# Recognition of a bacterial integrase by an antibody Fv

The target was an integrase from Pseudomonadota, or possibly one domain of it. The site of interest comprised two helical stretches and their adjoining loops.

Target sequence: MIRFGPHIRLTRRETERFKLITDLEPVGIRTLADLDAYIAQCKAHYWGVSRDTQFLHWLIDREYQKCRSAA

Starting antibody Fv: VH: QVQLVQSGAEVKKPGSSVKVSCKASGGTFSRYLISWVRQAPGQGLEYLGYILALVDVTNYNEKFKGRVTITADKSTSTAYMELSSLRSEDTAVYYCARDGYLHRLSYYALDVWGQGTMVTVSS VL: DVVMTQSPLSLPVTLGQPASISCRSSQSLLDSDGNNSLNWFQQRPGQSPRRLIYKASNRDSGVPDRFSGSGSGTDFTLKISRVEAEDVGVYYCMQDRQMPLTFGQGTKLEIK

This is the structural model for those sequences.
């Protein structure tokens, strides 16, 4: 992700990957708090503790960490 | 009906690499996991890792310490497993197998298997 | 990693008699919705593995009803009520509760 002082912006590729994984497009992501709220919304939409739900949550968290990492 | 068809047997020298293919027919290839499992002669089953082609996400068994690379080509519905720095201990039958669908709660782990690919590593 | 331990490793059985294979996991395979992430596979000589049982007790399509799975948590059993000649092969348990997927050592079933 791109940082502008206290603000952020997801790249086009990051937005596409989140949408492919979740079927919920990240919209209006301007701060880390906005991104965290989007992640929480996705996990609330796909609630439960089945293996399939846990795998989806793991994918979402993996993409989030990639956005946070310089690597 | 989903079927997985693998590439043919290979004989390799130590220190080389092998790339095994797994072509899926039927179903929606990109939305399910393709996993790889091997079996040395007379021995049990050992899990290598998987790929989810939809978003190119992989997960590897750490026992292979970066020697294994799993890739996929969505346009040909084909997964690949490449094992590098081959040793005689890597002589095994290599299987691909299907896992469940990404957003569905019902899934069947390793419910469809390829026919296997014998890889022999010898001098 | 979750360690899967099978017993026995070799199982000679008389045709028509029952067979029982035990599988124990080093961690509970029970999830919060009451399902056990435990699978049973059959590998006939010269063939790929075939899944018989998923979620500890559910038979896959086309699996004869003489095969049944039971158990919960860490202790699981595969039973064959009456062994037939076609049942010869190696049986594996596998956990899919967490990565990496791990298998038991296998139980070789043979006809006496």
């Amino acid at each position: 992700m791109i940082r502008f002082g206290p603000h952020i912006r997801l790249t086009r590729r990051e937005t596409e990957r989140f949408k492919l994984i979740t079927d919920l497009e990240p919209v209006g992501i301007r701060t880390l708090a906005d991104l965290d709220a989007y992640i929480a919304q996705c996990k609330a939409h796909y609630w439960g503790v089945s293996r399939d739900t846990q795998f989806l949550h793991w994918l979402i968290d993996r993409e989030y960490q990639k956005c946070r990492s310089a690597a | 009906q989903v079927q997985l068809v693998q590439s043919g047997a290979e004989v390799k020298k130590p220190g080389s690499s092998v790339k095994v293919s797994c072509k899926a027919s039927g179903g929606t290839f990109s939305r399910y996991l393709i996993s790889w499992v091997r079996q040395a002669p007379g021995q049990g089953l050992e899990y290598l890792g998987y790929i989810l082609a939809l978003v190119d996400v992989t997960n590897y068994n750490e026992k292979f310490k970066g020697r294994v690379t799993i890739t996929a080509d969505k346009s040909t519905s084909t997964a690949y497993m490449e094992l590098s720095s081959l040793r005689s201990e890597d002589t095994a039958v290599y299987y691909c197998a299907r896992d469940g669908y990404l957003h569905r709660l019902s899934y069947y782990a390793l419910d469809v298997w390829g026919q296997g690919t014998m890889v022999t590593v010898s001098s | 990693d979750v360690v899967m331990t099978q017993s026995p490793l070799s199982l000679p059985v008389t045709l028509g008699q029952p067979a029982s294979i035990s599988c124990r996991s080093s961690q509970s395979l029970l999830d919060s919705d009451g399902n056990n992430s435990l699978n049973w596979f059959q590998q006939r000589p010269g063939q790929s593995p075939r899944r018989l049982i998923y979620k500890a007790s559910n038979r896959d399509s086309g699996v004869p009803d003489r095969f049944s799975g039971s158990g919960s948590g860490t202790d699981f059993t595969l039973k064959i009520s009456r062994v037939e000649a076609e049942d010869v092969g190696v049986y594996y348990c596998m956990q899919d509760r967490q990565m990496p997927l791990t298998f038991g050592q296998g139980t070789k079933l043979e006809i006496k």

Residues are numbered sequentially along each chain, not by an antibody scheme. All structures and binding changes came from a computational model, and none was measured. Each mutant was made from the running best and compared with it.

## 1. Heavy-chain p.Asp99Glu and light-chain p.Ser32Asp

The predicted verdict on this pair was weaker binding. It lengthened an acid in CDR-H3 and added another in CDR-L1. Neither the starting design nor the mutant could be placed reliably on the target, so no contact explained the loss.

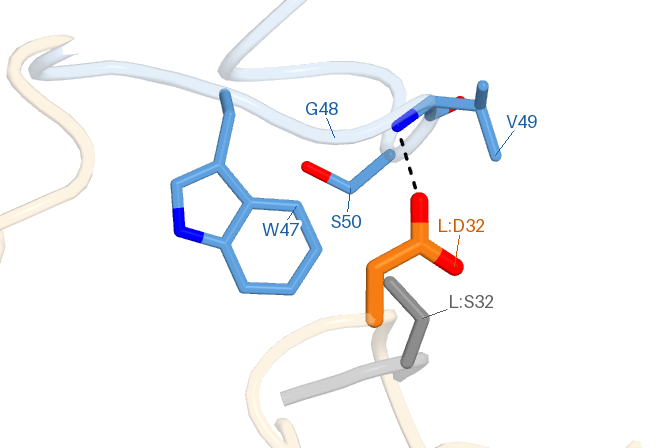
Light-chain p.Ser32Asp (old side chain gray, new orange) by target Trp47, Gly48, Val49 and Ser50 (blue), with the old binder laid onto the new pose. Only one of the repeated predictions is pictured each time, with dashes for its possible hydrogen bonds; the discussion ignores those that don't recur across predictions.

## 2. Heavy-chain p.Tyr50Lys

With p.Tyr50Lys, computed affinity was about maintained. A CDR-H2 aromatic ring became a flexible cation, the pose stayed uncertain, and the mutation was not kept.

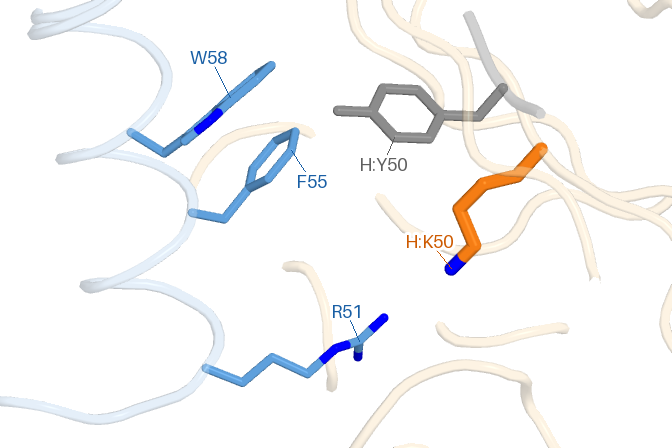
Heavy-chain p.Tyr50Lys with target Arg51, Phe55 and Trp58.

## 3. Heavy-chain p.Asp99Tyr

Given p.Asp99Tyr, the antibody was expected to bind worse. The lost charge or the added bulk in CDR-H3 may have been responsible, but there was no dependable pose to distinguish them.

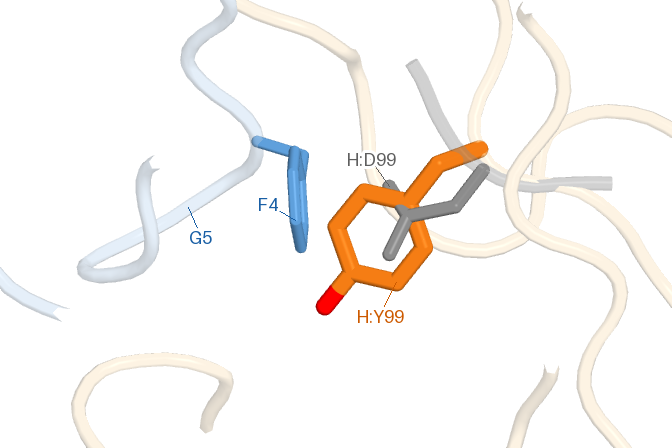
Heavy-chain p.Asp99Tyr with target Phe4 and Gly5, the old binder overlaid on the new pose.

## 4. Heavy-chain p.Val55Trp and p.Tyr107Trp

For this double mutant, the modelled interface bound worse. Tryptophans in CDR-H2 and CDR-H3 offered more surface to bury, yet no definite binding mode emerged.

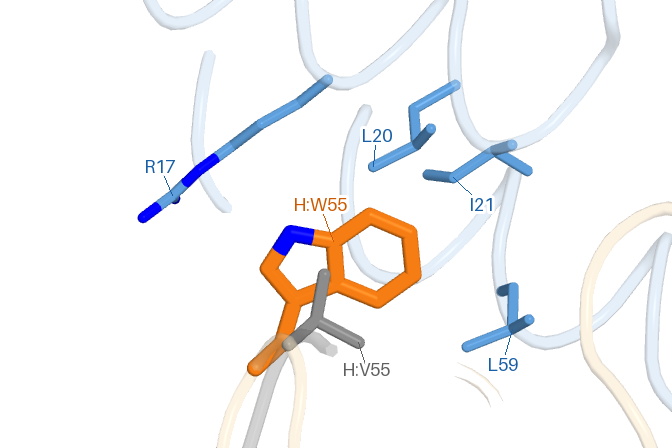
Heavy-chain p.Val55Trp with target Arg17, Leu20, Ile21 and Leu59, the old binder overlaid on the new pose.

## 5. Heavy-chain p.Leu54Thr and light-chain p.Leu101Val

The computed verdict on these mutations was poorer binding. Both shortened a leucine, in CDR-H2 and CDR-L3 respectively. Reduced nonpolar surface was a possible cause, although the pose remained unresolved.

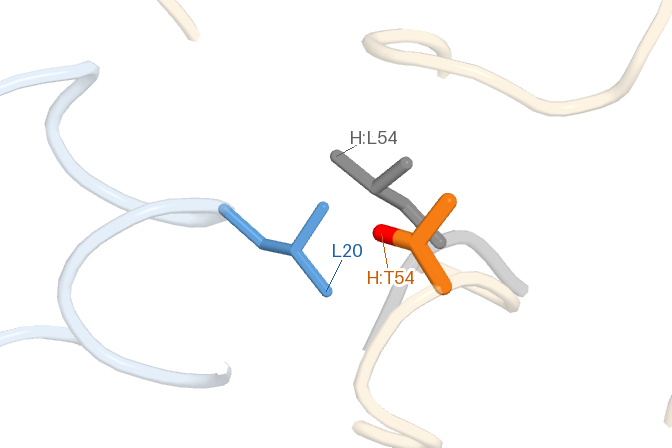
Heavy-chain p.Leu54Thr with target Leu20.

## 6. Heavy-chain p.Val57Trp and p.Asp99Glu

Predicted affinity fell with this pair, which enlarged a CDR-H2 side chain and lengthened the CDR-H3 acid. No contacts could be assigned. Every replacement of heavy-chain Asp99 had accompanied a loss, though only tyrosine had been tried alone.

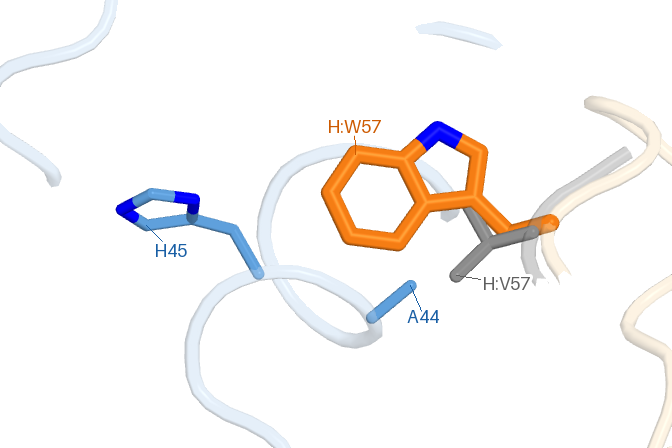
Heavy-chain p.Val57Trp with target Ala44 and His45, the old binder overlaid on the new pose.

## 7. Heavy-chain p.Leu102Lys and light-chain p.Ser32His

With both mutations made, the antibody was expected to bind less well. A nonpolar CDR-H3 residue became charged and CDR-L1 gained a ring. The placement was too uncertain to implicate either.

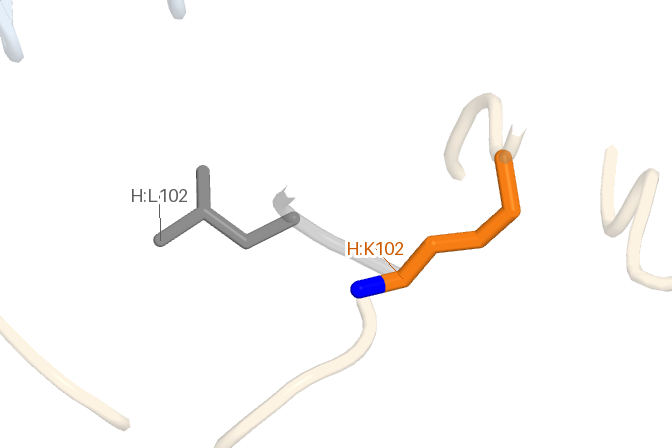
Heavy-chain p.Leu102Lys, the old binder overlaid on the new pose, with no target residue near enough to draw.

## 8. Heavy-chain p.His103Asn and light-chain p.Asp33Trp

For this mutant, the predicted interface was weaker. CDR-H3 exchanged an imidazole for an amide, and CDR-L1 an acid for a bulky indole. Again, no trustworthy pose supplied a reason.

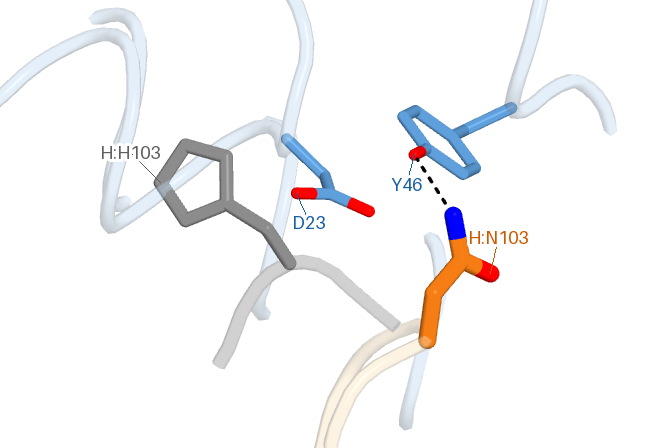
Heavy-chain p.His103Asn with target Asp23 and Tyr46, the old binder overlaid on the new pose.

## 9. Heavy-chain p.Tyr107Glu and light-chain p.Asp96Ser

The modelled verdict on this pair was roughly steady binding. This mutant could be placed on the target. In CDR-L3, the backbone of light-chain Ser96 hydrogen-bonded to target Arg51, while heavy-chain Glu107 made no consistent contact. The starting design remained the running best.

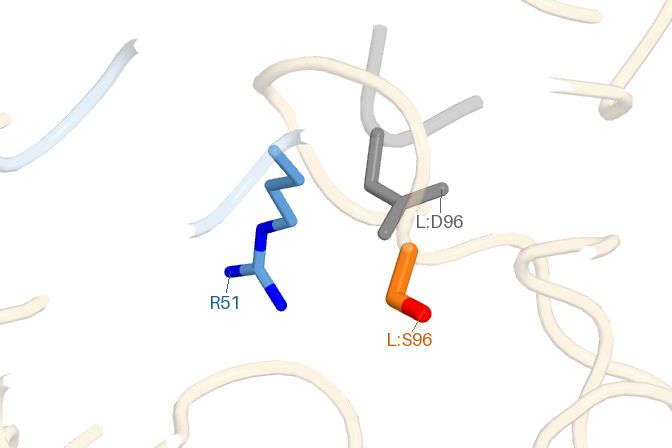
Light-chain p.Asp96Ser with target Arg51.

## 10. Heavy-chain p.Tyr50Glu and light-chain p.Asp96Thr

Computed affinity was about maintained with these mutations. CDR-H2 gained an acid and CDR-L3 lost one, the pose was undetermined, and neither mutation was retained.

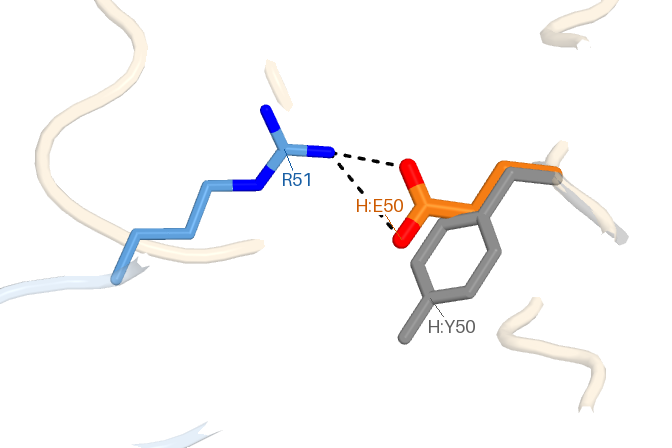
Heavy-chain p.Tyr50Glu with target Arg51, the old binder overlaid on the new pose.

## 11. Heavy-chain p.Arg31Lys and light-chain p.Pro100Leu

Given this pair, the antibody was expected to bind better, and the mutant became the running best. Its pose was well defined, yet neither heavy-chain Lys31 in CDR-H1 nor light-chain Leu100 in CDR-L3 consistently touched the target. Removing proline may have let CDR-L3 settle differently, but neither mutation was tested alone.

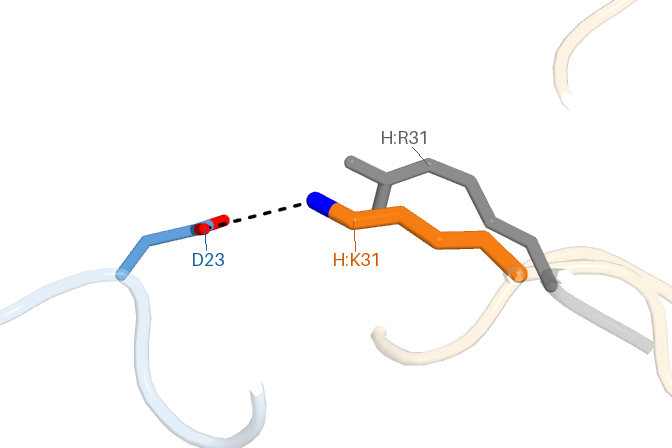
Heavy-chain p.Arg31Lys with target Asp23.

## 12. Heavy-chain p.Lys31His and light-chain p.Arg97His

For the double histidine mutant, the modelled interface bound worse. In the running best, light-chain Arg97 of CDR-L3 lay against target Val49 and hydrogen-bonded to its backbone and to target Gln54. The mutant lost its reliable pose and was set aside. Histidine's shorter reach at position 97 was a plausible cause, though the heavy-chain mutation could have contributed.

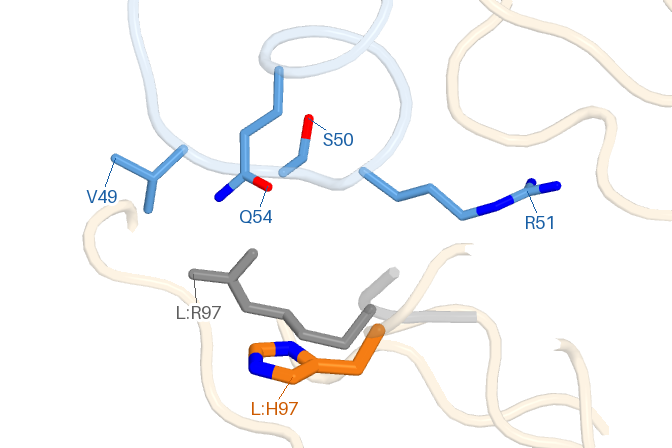
Light-chain p.Arg97His with target Val49, Ser50, Arg51 and Gln54.

## 13. Heavy-chain p.Tyr50His and p.Leu54Asn

The predicted verdict on this CDR-H2 pair was weaker binding, and it was dropped. Heavy-chain positions 50 and 54 still met target Phe55 and Leu20 respectively, but the more polar side chains probably suited these nonpolar partners less well.

Nearby, heavy-chain Leu52 and Leu102 left target Phe55, and heavy-chain His103 lost its hydrogen bond to the backbone of target Ile21. New contacts from heavy-chain Tyr101 to target Leu20, Phe55 and Leu59 apparently did not compensate.

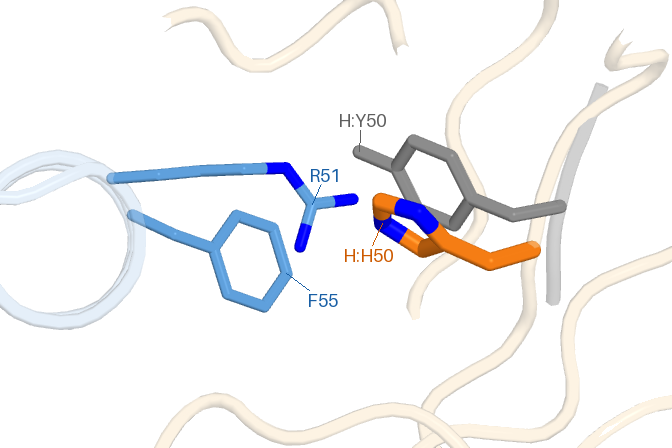
Heavy-chain p.Tyr50His with target Arg51 and Phe55.

## 14. Heavy-chain p.Leu102Ile and light-chain p.Asp33Glu

Predicted affinity improved with this pair, and both mutations were carried forward. In CDR-H3, Ile102 kept leucine's contact with target Phe55 but not with Ile21. In CDR-L1, the longer Glu33 reached target Val49, whereas aspartate had lacked a regular partner.

Heavy-chain Val57 exchanged target Leu59 for Phe55, and heavy-chain His103 exchanged target Leu56 for Ile21. Target Arg51 lost contact with heavy-chain Leu105 but gained a hydrogen bond to the backbone of light-chain Met99. The benefit may have come from this resettling and could not be assigned to either mutation.

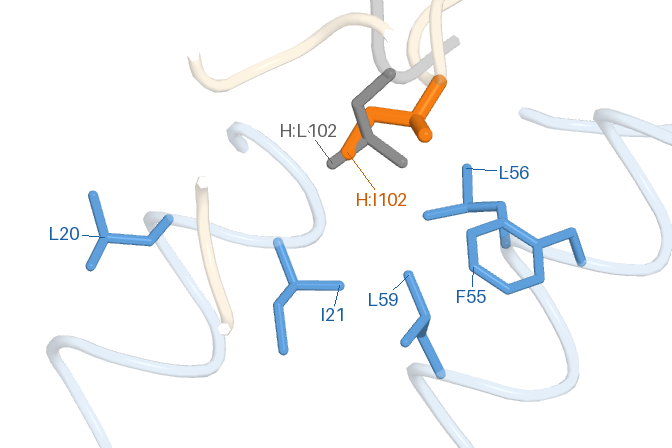
Heavy-chain p.Leu102Ile with target Leu20, Ile21, Phe55, Leu56 and Leu59.

## 15. Heavy-chain p.Tyr101Asn

With p.Tyr101Asn made, the antibody was expected to bind better, and it became the running best. The CDR-H3 tyrosine had only grazed target Asp52, whereas asparagine hydrogen-bonded to it through its own backbone. Heavy-chain Ile102 also reached target Leu56, heavy-chain Arg104 hydrogen-bonded to the backbone of target Trp47, and light-chain Glu33 met target Gly48. The smaller side chain probably let the loop approach more closely.

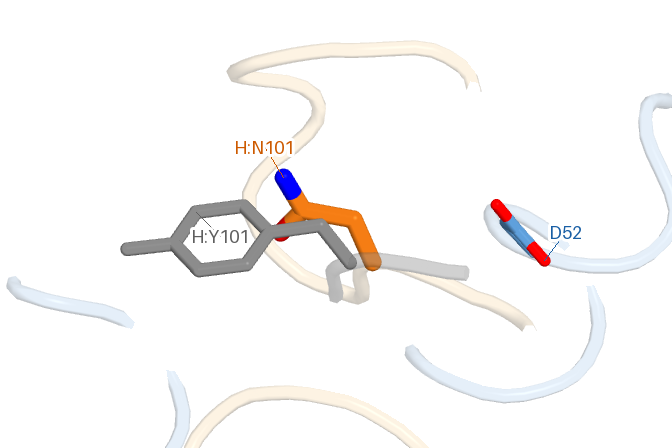
Heavy-chain p.Tyr101Asn with target Asp52.

## 16. Light-chain p.Asp96Ser

For the p.Asp96Ser mutant, the modelled interface bound far worse, and aspartate was kept. Serine made a backbone hydrogen bond to target Arg51, which aspartate had only brushed. However, heavy-chain Asn101 and Arg104 lost their hydrogen bonds to target Asp52 and Trp47, and heavy-chain Ile102 left target Leu56.

The aspartate may therefore have helped position CDR-H3. The same mutation had accompanied no clear loss in mutant 9, but there it had a partner mutation and a parent with no settled pose.

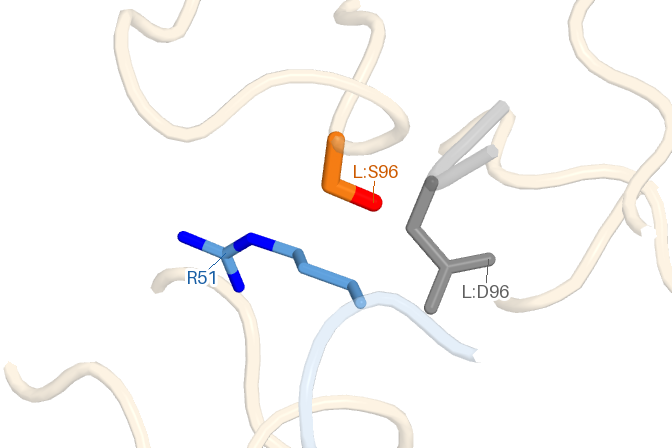
Light-chain p.Asp96Ser with target Arg51.

## 17. Heavy-chain p.Arg104Leu

The computed verdict on p.Arg104Leu was poorer binding, so the running best stood. This CDR-H3 arginine had rested against target Tyr46 and Trp47 and hydrogen-bonded to the latter's backbone. Leucine, shorter and lacking a side-chain donor, held none of these contacts. Heavy-chain Asn101 also lost its bond to target Asp52, and light-chain Glu33 left target Trp47 and Gly48, suggesting that arginine had steadied its neighbours.

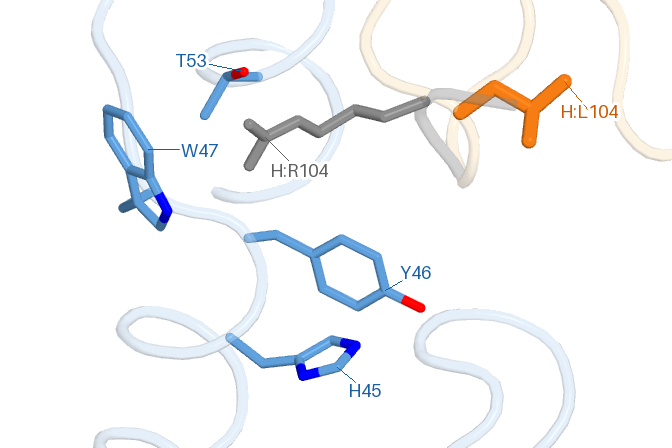
Heavy-chain p.Arg104Leu with target His45, Tyr46, Trp47 and Thr53.

## 18. Heavy-chain p.Asn101Ser

Predicted affinity improved with p.Asn101Ser, which was retained. The backbone hydrogen bond to target Asp52 persisted, while heavy-chain Ile102 left target Leu56 and light-chain Glu33 left target Trp47 and Gly48. These contacts did not explain the gain, although the progression from tyrosine through asparagine to serine suggested a preference for small size.

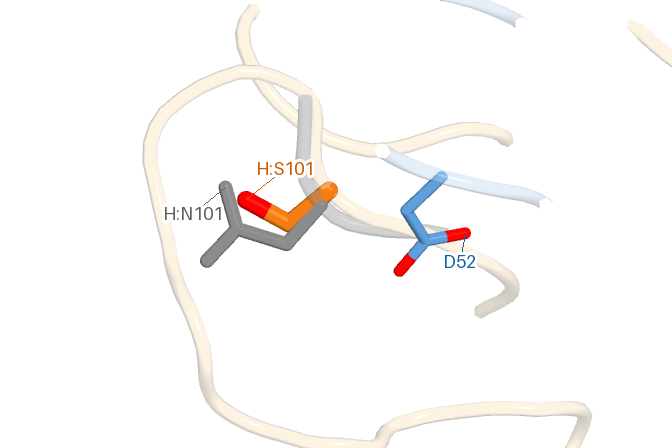
Heavy-chain p.Asn101Ser with target Asp52.

## The resulting design

Mutant 18 was the overall best, with a confidently modelled interface and far better predicted binding than the start. It carried heavy-chain p.Arg31Lys, p.Tyr101Ser and p.Leu102Ile, and light-chain p.Asp33Glu and p.Pro100Leu.

Final sequence: VH: QVQLVQSGAEVKKPGSSVKVSCKASGGTFSKYLISWVRQAPGQGLEYLGYILALVDVTNYNEKFKGRVTITADKSTSTAYMELSSLRSEDTAVYYCARDGSIHRLSYYALDVWGQGTMVTVSS VL: DVVMTQSPLSLPVTLGQPASISCRSSQSLLDSEGNNSLNWFQQRPGQSPRRLIYKASNRDSGVPDRFSGSGSGTDFTLKISRVEAEDVGVYYCMQDRQMLLTFGQGTKLEIK

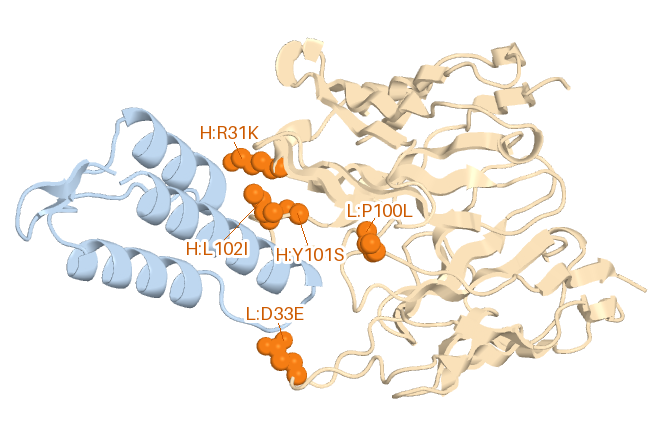
The final complex, with the target pale blue, the binder pale orange and side chains that differ from the start as orange spheres.

## What the predictions favored

The predictions favored nonpolar and aromatic cover for target Phe55, supplied by heavy-chain Leu33, Tyr50, Leu52, Val57 and Ile102 and light-chain Met99. Heavy-chain Leu54 and Val55 extended this cover to target Leu20 and Ile21, whose backbones hydrogen-bonded to heavy-chain His103.

Target Arg51 was the polar focus. It formed a salt bridge with heavy-chain Asp99, hydrogen-bonded to the backbones of light-chain Gln98 and Met99, and lay against light-chain Leu101. Target Val49 was met by light-chain Asp31 and the long side chains of light-chain Glu33 and Arg97.

Single mutations gave the clearest guidance. They favored aspartate at heavy-chain 99 and light-chain 96, a small residue at heavy-chain 101 beside target Asp52, and arginine at heavy-chain 104, although that arginine was not among the final model's steady contacts. Paired mutations argued more tentatively against adding tryptophans, making the nonpolar patch polar, or shortening light-chain Arg97. Sparse contact was no sign that a residue could be replaced: light-chain Asp96 scarcely met the target, yet changing it in the settled interface carried a large predicted cost.